Nanobody design against a Spiroplasma KH domain-containing protein

This site mixes oily side chains with lysine, arginine and glutamate, across both helices and strands. A binder must cover the nonpolar surface without stranding the charges beside it.

The target is a KH domain-containing protein from Spiroplasma: MYIKIIEQLIEPILLEDIDQVEIREISKNENEVEVIILAPRAFFKKLIGKNGNIIQALSTLVNLKAEMNNQKVKVTVNELS

The starting design is a 120-residue nanobody: QVQLQESGGGLVQAGGSLRLSCAASGSVSSINDVDWDRQAPGKQRELVATIFGYGSTRYADSVKGRFTISRDNAKNTVYLQMNSLKPEDTAVYYCNAEIIDRGDYYRDYWGQGTQVTVSS

Computed backbone of the complex, before any changes:
Amino acid sequence: MYIKIIEQLIEPILLEDIDQVEIREISKNENEVEVIILAPRAFFKKLIGKNGNIIQALSTLVNLKAEMNNQKVKVTVNELS
Amino acid sequence: QVQLQESGGGLVQAGGSLRLSCAASGSVSSINDVDWDRQAPGKQRELVATIFGYGSTRYADSVKGRFTISRDNAKNTVYLQMNSLKPEDTAVYYCNAEIIDRGDYYRDYWGQGTQVTVSS
């Protein structure tokens, strides 16, 4: 549900590099969802942005959609193994 | 490293109040969304309240009108004011925060929990 929203938001940031990123969605319970962006460490600065401005904007936008579903989405950026 | 520490739990009679605190320390660059979750014995962990990085708040129906989440960014601390407490509010309360650390990681962190016990 939230994977496509996150993909569409990060595509213009990563361009062709988006193929190196994996996005997973995990439901913790009825009201809590984690969206994990798995990326090479080199992409973290692009995804997070200066002072977190990029990742905070992603979280804000996805949570406006999540509010319609009575859910809270936690967005994390982790290293792709 | 980043650590979250809850405080303010304890034993209180029904109808009473408690204020929980969640303080972030260590290599914190900024704090975005913060949740309070709770888990009673034998039950699933449930989301109680959220304060978003953009300032809005949300509450579970079971606590609306009784609990208030707030934050003090200067202290890297989030509060949960719990009023009109009921025995069914008895649980371990956990804070969970999405934090940017000084290493440019964006991860969620959990505190160790604080016990709230409401006697009838």

Numbering is sequential along each chain rather than by an antibody scheme. All structures and binding effects here are computed, not measured. Each candidate makes one or two swaps in the parent, the best design so far.

Candidate 1. R58Y replaces a CDR2 arginine that lies against target Glu67 and hydrogen-bonds to the Gln71 backbone. N96Y replaces a CDR3 asparagine hydrogen-bonded to target Lys74. The variant's predicted grip loosens sharply, and no reliable pose emerges. Two rings may fit these polar spots poorly, but their effects cannot be separated here.

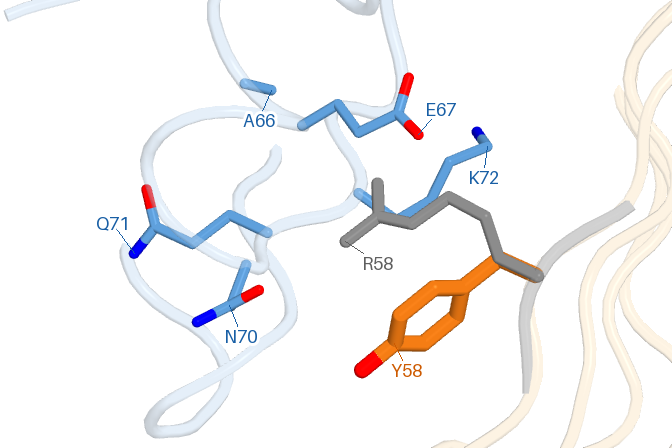
R58Y laid onto the parent's pose near target Glu67 and Gln71, with the old side chain gray, the new one orange and target residues blue. Dashes in these pictures mark polar contacts in a single prediction; the discussion ignores those that don't recur across predictions.

Candidate 2. Here Y105A is examined, removing a CDR3 ring that rests on target Arg41 and Phe44. Predicted binding is diminished, and the pose becomes uncertain. A methyl group probably cannot replace the broad face that tyrosine offers these helical residues.

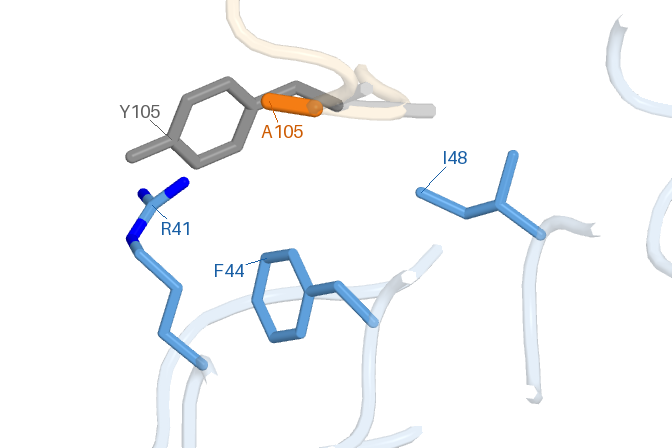
Y105A beside target Arg41, Phe44 and Ile48.

Candidate 3. Y106V shrinks a CDR3 residue that touches target Ile48, Ile55 and Val75 and shares a backbone hydrogen bond with Val77. The modelled grip is far tighter than before. Valine keeps that bond and both isoleucines, trading Val75 for packing on Thr76 and Val77. Compact and strand-favouring, it probably fits better between helix and strand. This candidate becomes the parent.

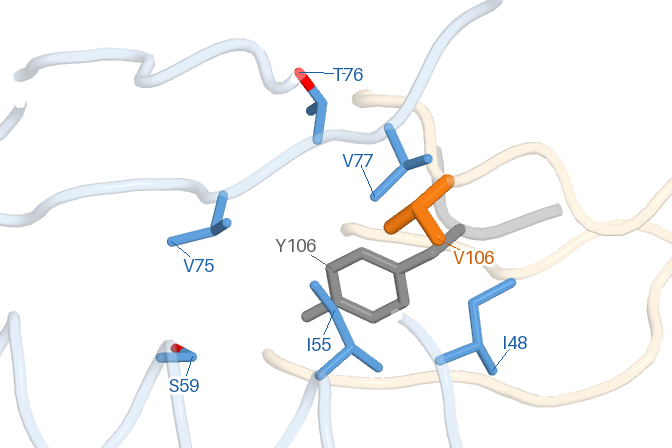
Y106V among target Ile48, Ile55, Val75, Thr76 and Val77.

Candidate 4. N32F changes a CDR1 contact with target Gln56. Y54D removes a CDR2 ring that touches target Gln56 and Ala57 and hydrogen-bonds to the Asn53 backbone. Under this variant, interaction is predicted to be strongly disfavoured. No dependable pose remains to show whether the added bulk or the new charge is responsible.

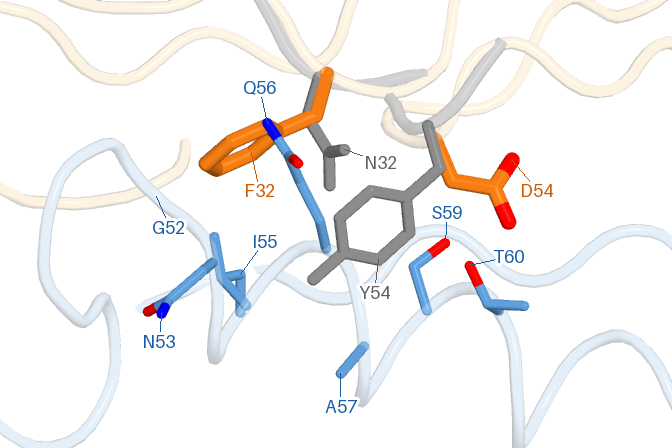
N32F and Y54D laid onto the parent's pose near target Asn53, Gln56 and Ala57.

Candidate 5. R58N removes a salt bridge to target Glu67, while E98L replaces a CDR3 glutamate that contacts target Lys74 and Val75 and hydrogen-bonds to the latter's backbone. The pair is expected to leave binding about as is. Binder Asn58 only grazes Glu67, and Leu98 keeps just Lys74. Binder Asp35 gains a salt bridge to target Lys72, perhaps offsetting the losses. The parent stays.

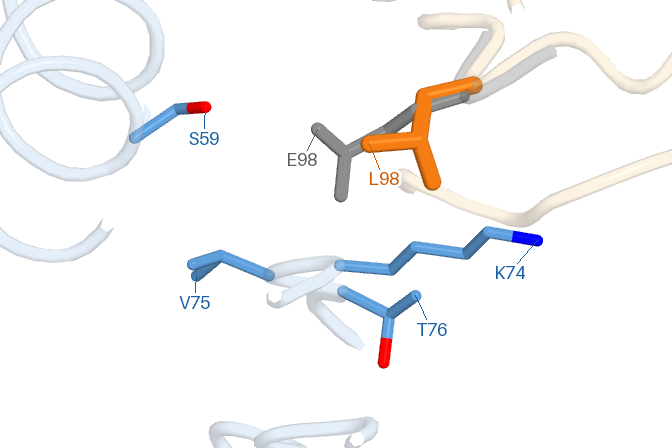
E98L beside target Lys74, Val75 and Thr76.

Candidate 6. G53E adds an acidic side chain where CDR2 just brushes target Gln56. The variant's computed grip loosens greatly. The glutamate packs on Gln56, but binder Asn32 loses that contact, and binder Tyr54 loses its hydrogen bond to target Asn53. A long, charged group without a partner may be costly here.

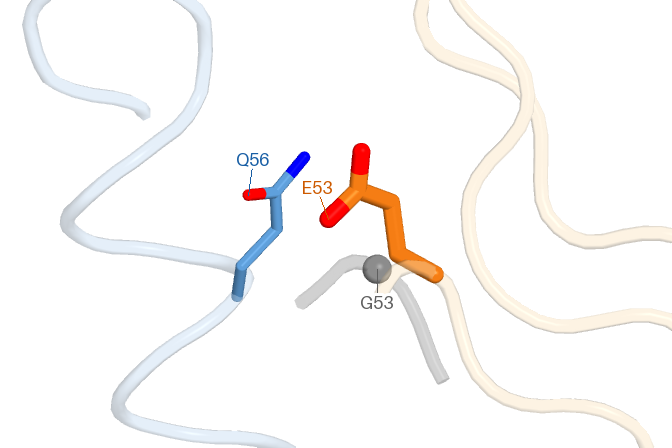
G53E next to target Gln56.

Candidate 7. Here R58Y is examined alone, removing the salt bridge to target Glu67. Predicted binding is greatly diminished, with no convincing pose. This swap could by itself account for candidate 1. Since asparagine is tolerated alongside E98L, the ring's bulk is a likelier cause than the lost charge alone.

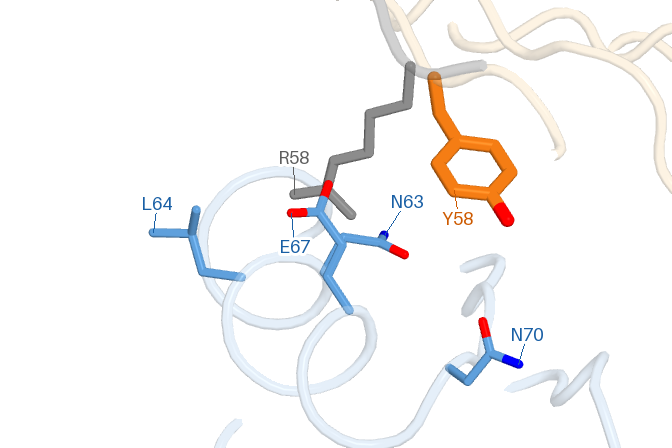
R58Y near target Asn63, Leu64, Glu67 and Asn70.

Candidate 8. G53S alters the glycine beside target Gln56, and G103D a CDR3 glycine whose backbone hydrogen-bonds to target Arg41. The variant's predicted grip is tighter than before. Binder Ser53 packs on Gln56, and Asp103 keeps the backbone bond. Serine may fit where glutamate does not, and aspartate may suit the positive surroundings, though it forms no salt bridge. Neither swap is isolated, and both enter the parent.

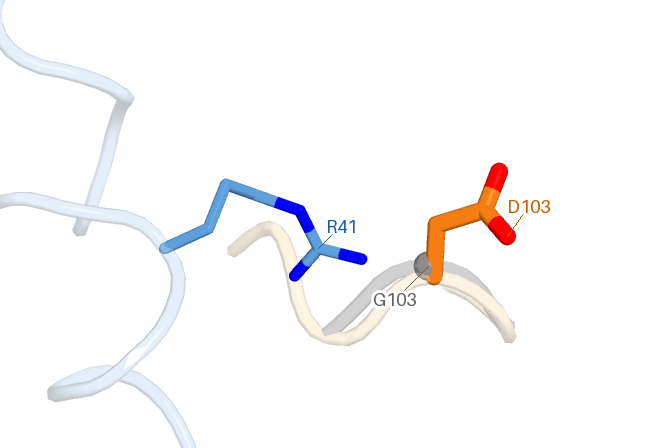
G103D next to target Arg41.

Candidate 9. N32Y enlarges a residue in light contact with target Ile55 and Gln56. D104L replaces a CDR3 aspartate that lies on target Phe44 and Ile48 and forms a salt bridge with Lys45. Under this variant, modelled interaction is heavily disfavoured. Binder Tyr32 gains packing and a hydrogen bond to the target's Val75 backbone, but Leu104 cannot pair with Lys45, and binder Asp33 leaves target Lys72. The lost salt bridges may outweigh the gains.

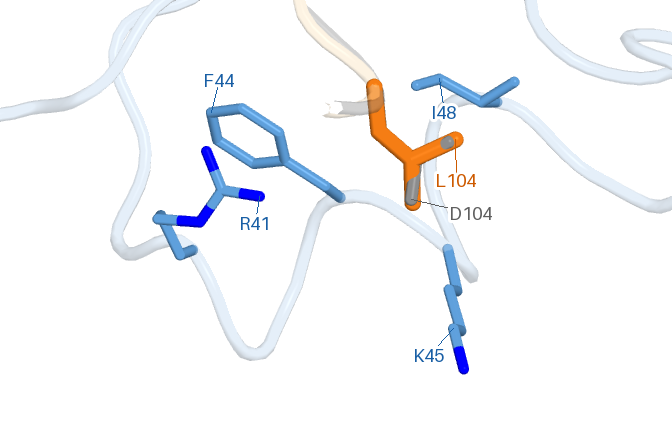
D104L among target Arg41, Phe44, Lys45 and Ile48.

Candidate 10. A97W enlarges a CDR3 residue that hardly reaches target Lys74, and D104V replaces the partner of target Lys45. Together they are expected to weaken binding severely. Binder Trp97 finds no lasting contact, and Val104 merely skims target Arg41, Phe44 and Ile48. The missing salt bridge is again a suspect, though tryptophan could also distort the loop.

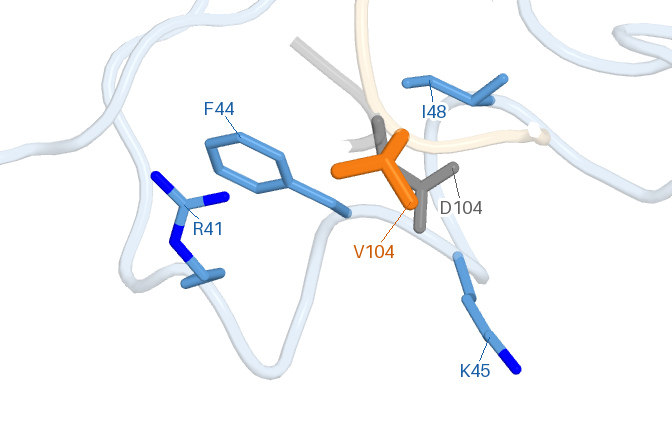
D104V among target Arg41, Phe44, Lys45 and Ile48.

Candidate 11. I100V trims one carbon from a CDR3 residue resting on target Ile48. The variant's predicted grip loosens sharply. Valine still touches Ile48 and little else changes, so the contacts do not explain so large a drop.

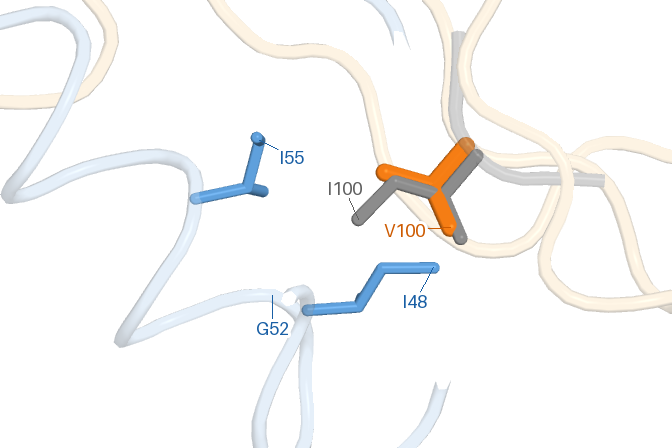
I100V near target Ile48, Gly52 and Ile55.

Candidate 12. Here N32K and Y105S are examined. The asparagine brushes target Ile55 and Gln56, while the tyrosine covers target Arg41, Phe44 and Asn78 and hydrogen-bonds to Glu79. Computed binding is much diminished. Binder Lys32 bonds to the target's Asn51 backbone and Ser105 to Arg41, but the ring's packing disappears, and binder Ile100 leaves target Ile48. As with alanine, losing the ring probably contributes.

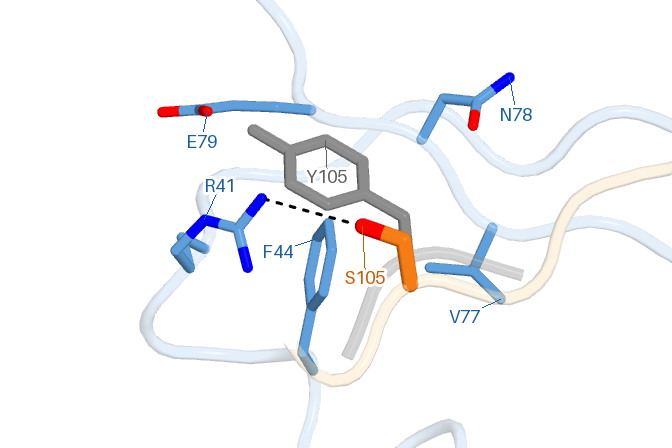
Y105S near target Arg41, Phe44, Asn78 and Glu79.

Candidate 13. Y105N replaces that same ring, and V106H the valine nestled against target Ile48, Thr76 and Val77. The predicted grip is far looser than before, and the pose is unresolved. Both swaps put polar groups by a largely nonpolar patch, so either could be responsible.

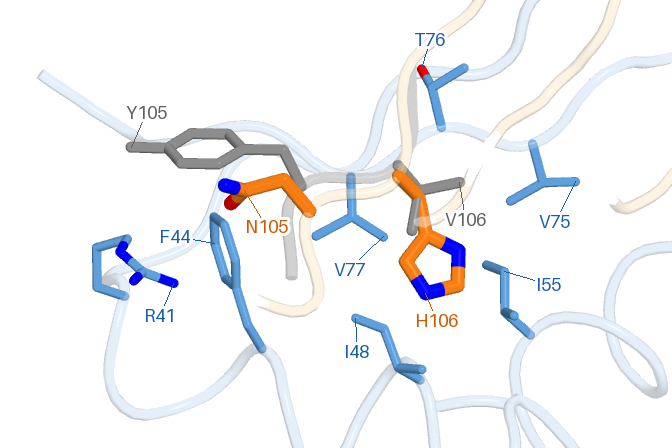
V106H and Y105N laid onto the parent's pose near target Phe44, Ile48, Ile55 and Val77.

Candidate 14. E98S shortens and neutralizes the glutamate that contacts target Lys74 and hydrogen-bonds to the Val75 backbone. Under this variant, interaction is predicted to be favoured. Serine keeps both contacts, while binder Asp35 gains a salt bridge to target Lys72 and binder Asn96 a backbone hydrogen bond to Lys74. A small hydroxyl group may let the strand sit closer while making a bond that leucine cannot. This becomes the parent.

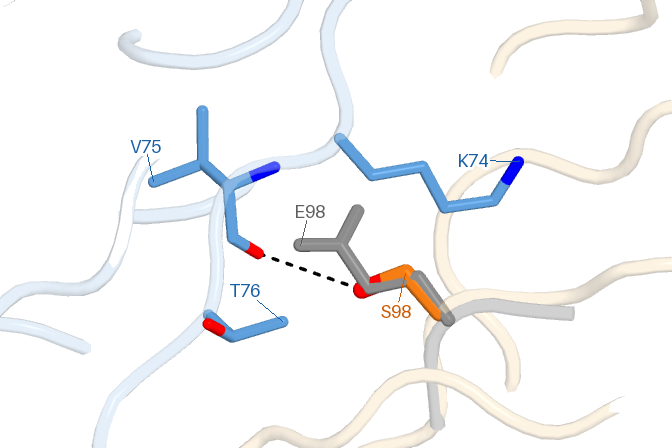
E98S beside target Lys74, Val75 and Thr76.

Candidate 15. D104R alone reverses the charge of the residue paired with target Lys45. It is expected to weaken binding greatly. Arginine makes only glancing contact with target Phe44, Lys45, Ile48 and Gly49. Repulsion probably compounds the lost salt bridge, a loss shared with the leucine and valine candidates.

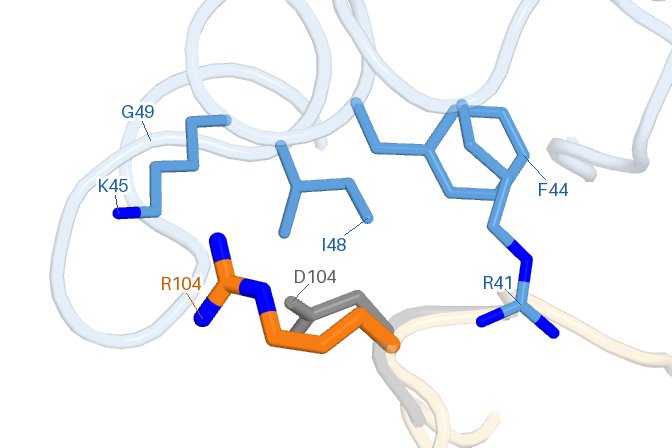
D104R near target Arg41, Phe44, Lys45 and Ile48.

Candidate 16. Y54N replaces the ring that touches target Gln56 and hydrogen-bonds to the Asn53 backbone. D108S removes a CDR3 aspartate that pairs with target Lys28 but sits near Glu34. The variant's predicted grip tightens. Binder Asn54 only brushes target Thr60, and Ser108 grazes Lys74 and Thr76. Binder Asp33 gains a salt bridge to Lys74, although Ser98 loses its hydrogen bond. Relief of repulsion from Glu34 may help, but neither swap is isolated. Both are kept.

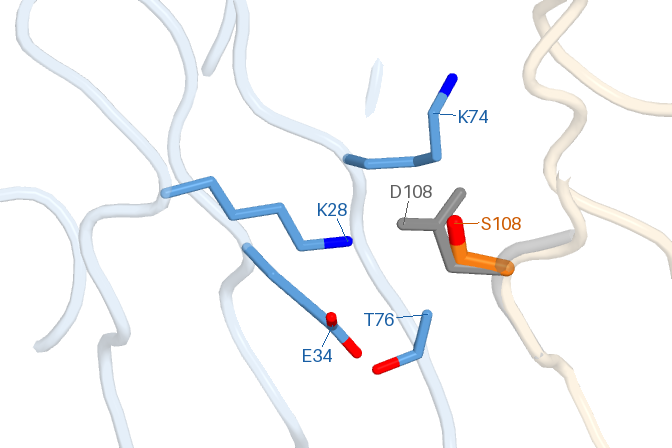
D108S near target Lys28, Glu34, Lys74 and Thr76.

Candidate 16 is the best design overall, carrying G53S, Y54N, E98S, G103D, Y106V and D108S. It has a confidently modelled interface and is predicted to bind far better than the start.

Its sequence is: QVQLQESGGGLVQAGGSLRLSCAASGSVSSINDVDWDRQAPGKQRELVATIFSNGSTRYADSVKGRFTISRDNAKNTVYLQMNSLKPEDTAVYYCNASIIDRDDYVRSYWGQGTQVTVSS

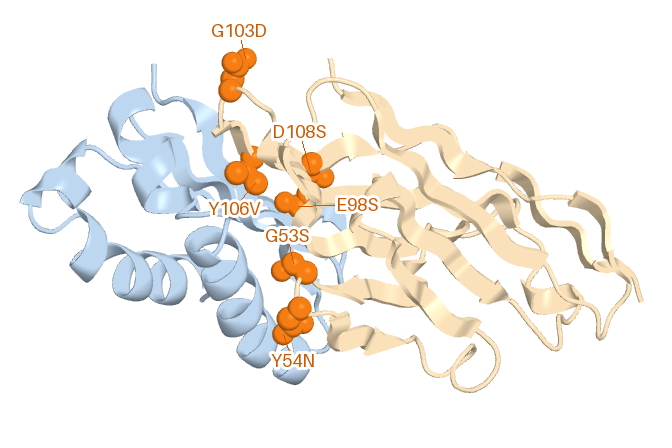
The final complex, with the target pale blue, the binder pale orange and side chains that differ from the start as orange spheres.

The predictions favour a closely fitted CDR3. They call for isoleucine at binder position 100 and compact valine at 106 against target Ile48 and Ile55, with a backbone bond from 106 to Val77. Position 105 wants its tyrosine over target Arg41 and Phe44, and 104 an aspartate facing Lys45.

Along the target's strand, binder Asp33 and Asp35 pair with Lys72 and Lys74, although neither is varied here. Serine is favoured at binder position 98, and Arg58 remains by target Glu67. Small polar residues at 53, 54 and 108 and aspartate at 103 are supported only through paired swaps.

The predictions argue against tyrosine at binder position 58, glutamate at 53, shortening Ile100, and losing the acid at 104 or the ring at 105. Every candidate enlarging Asn32 also fares much worse, though always with a second swap. On this target, fit and charge placement appear to matter more than added bulk.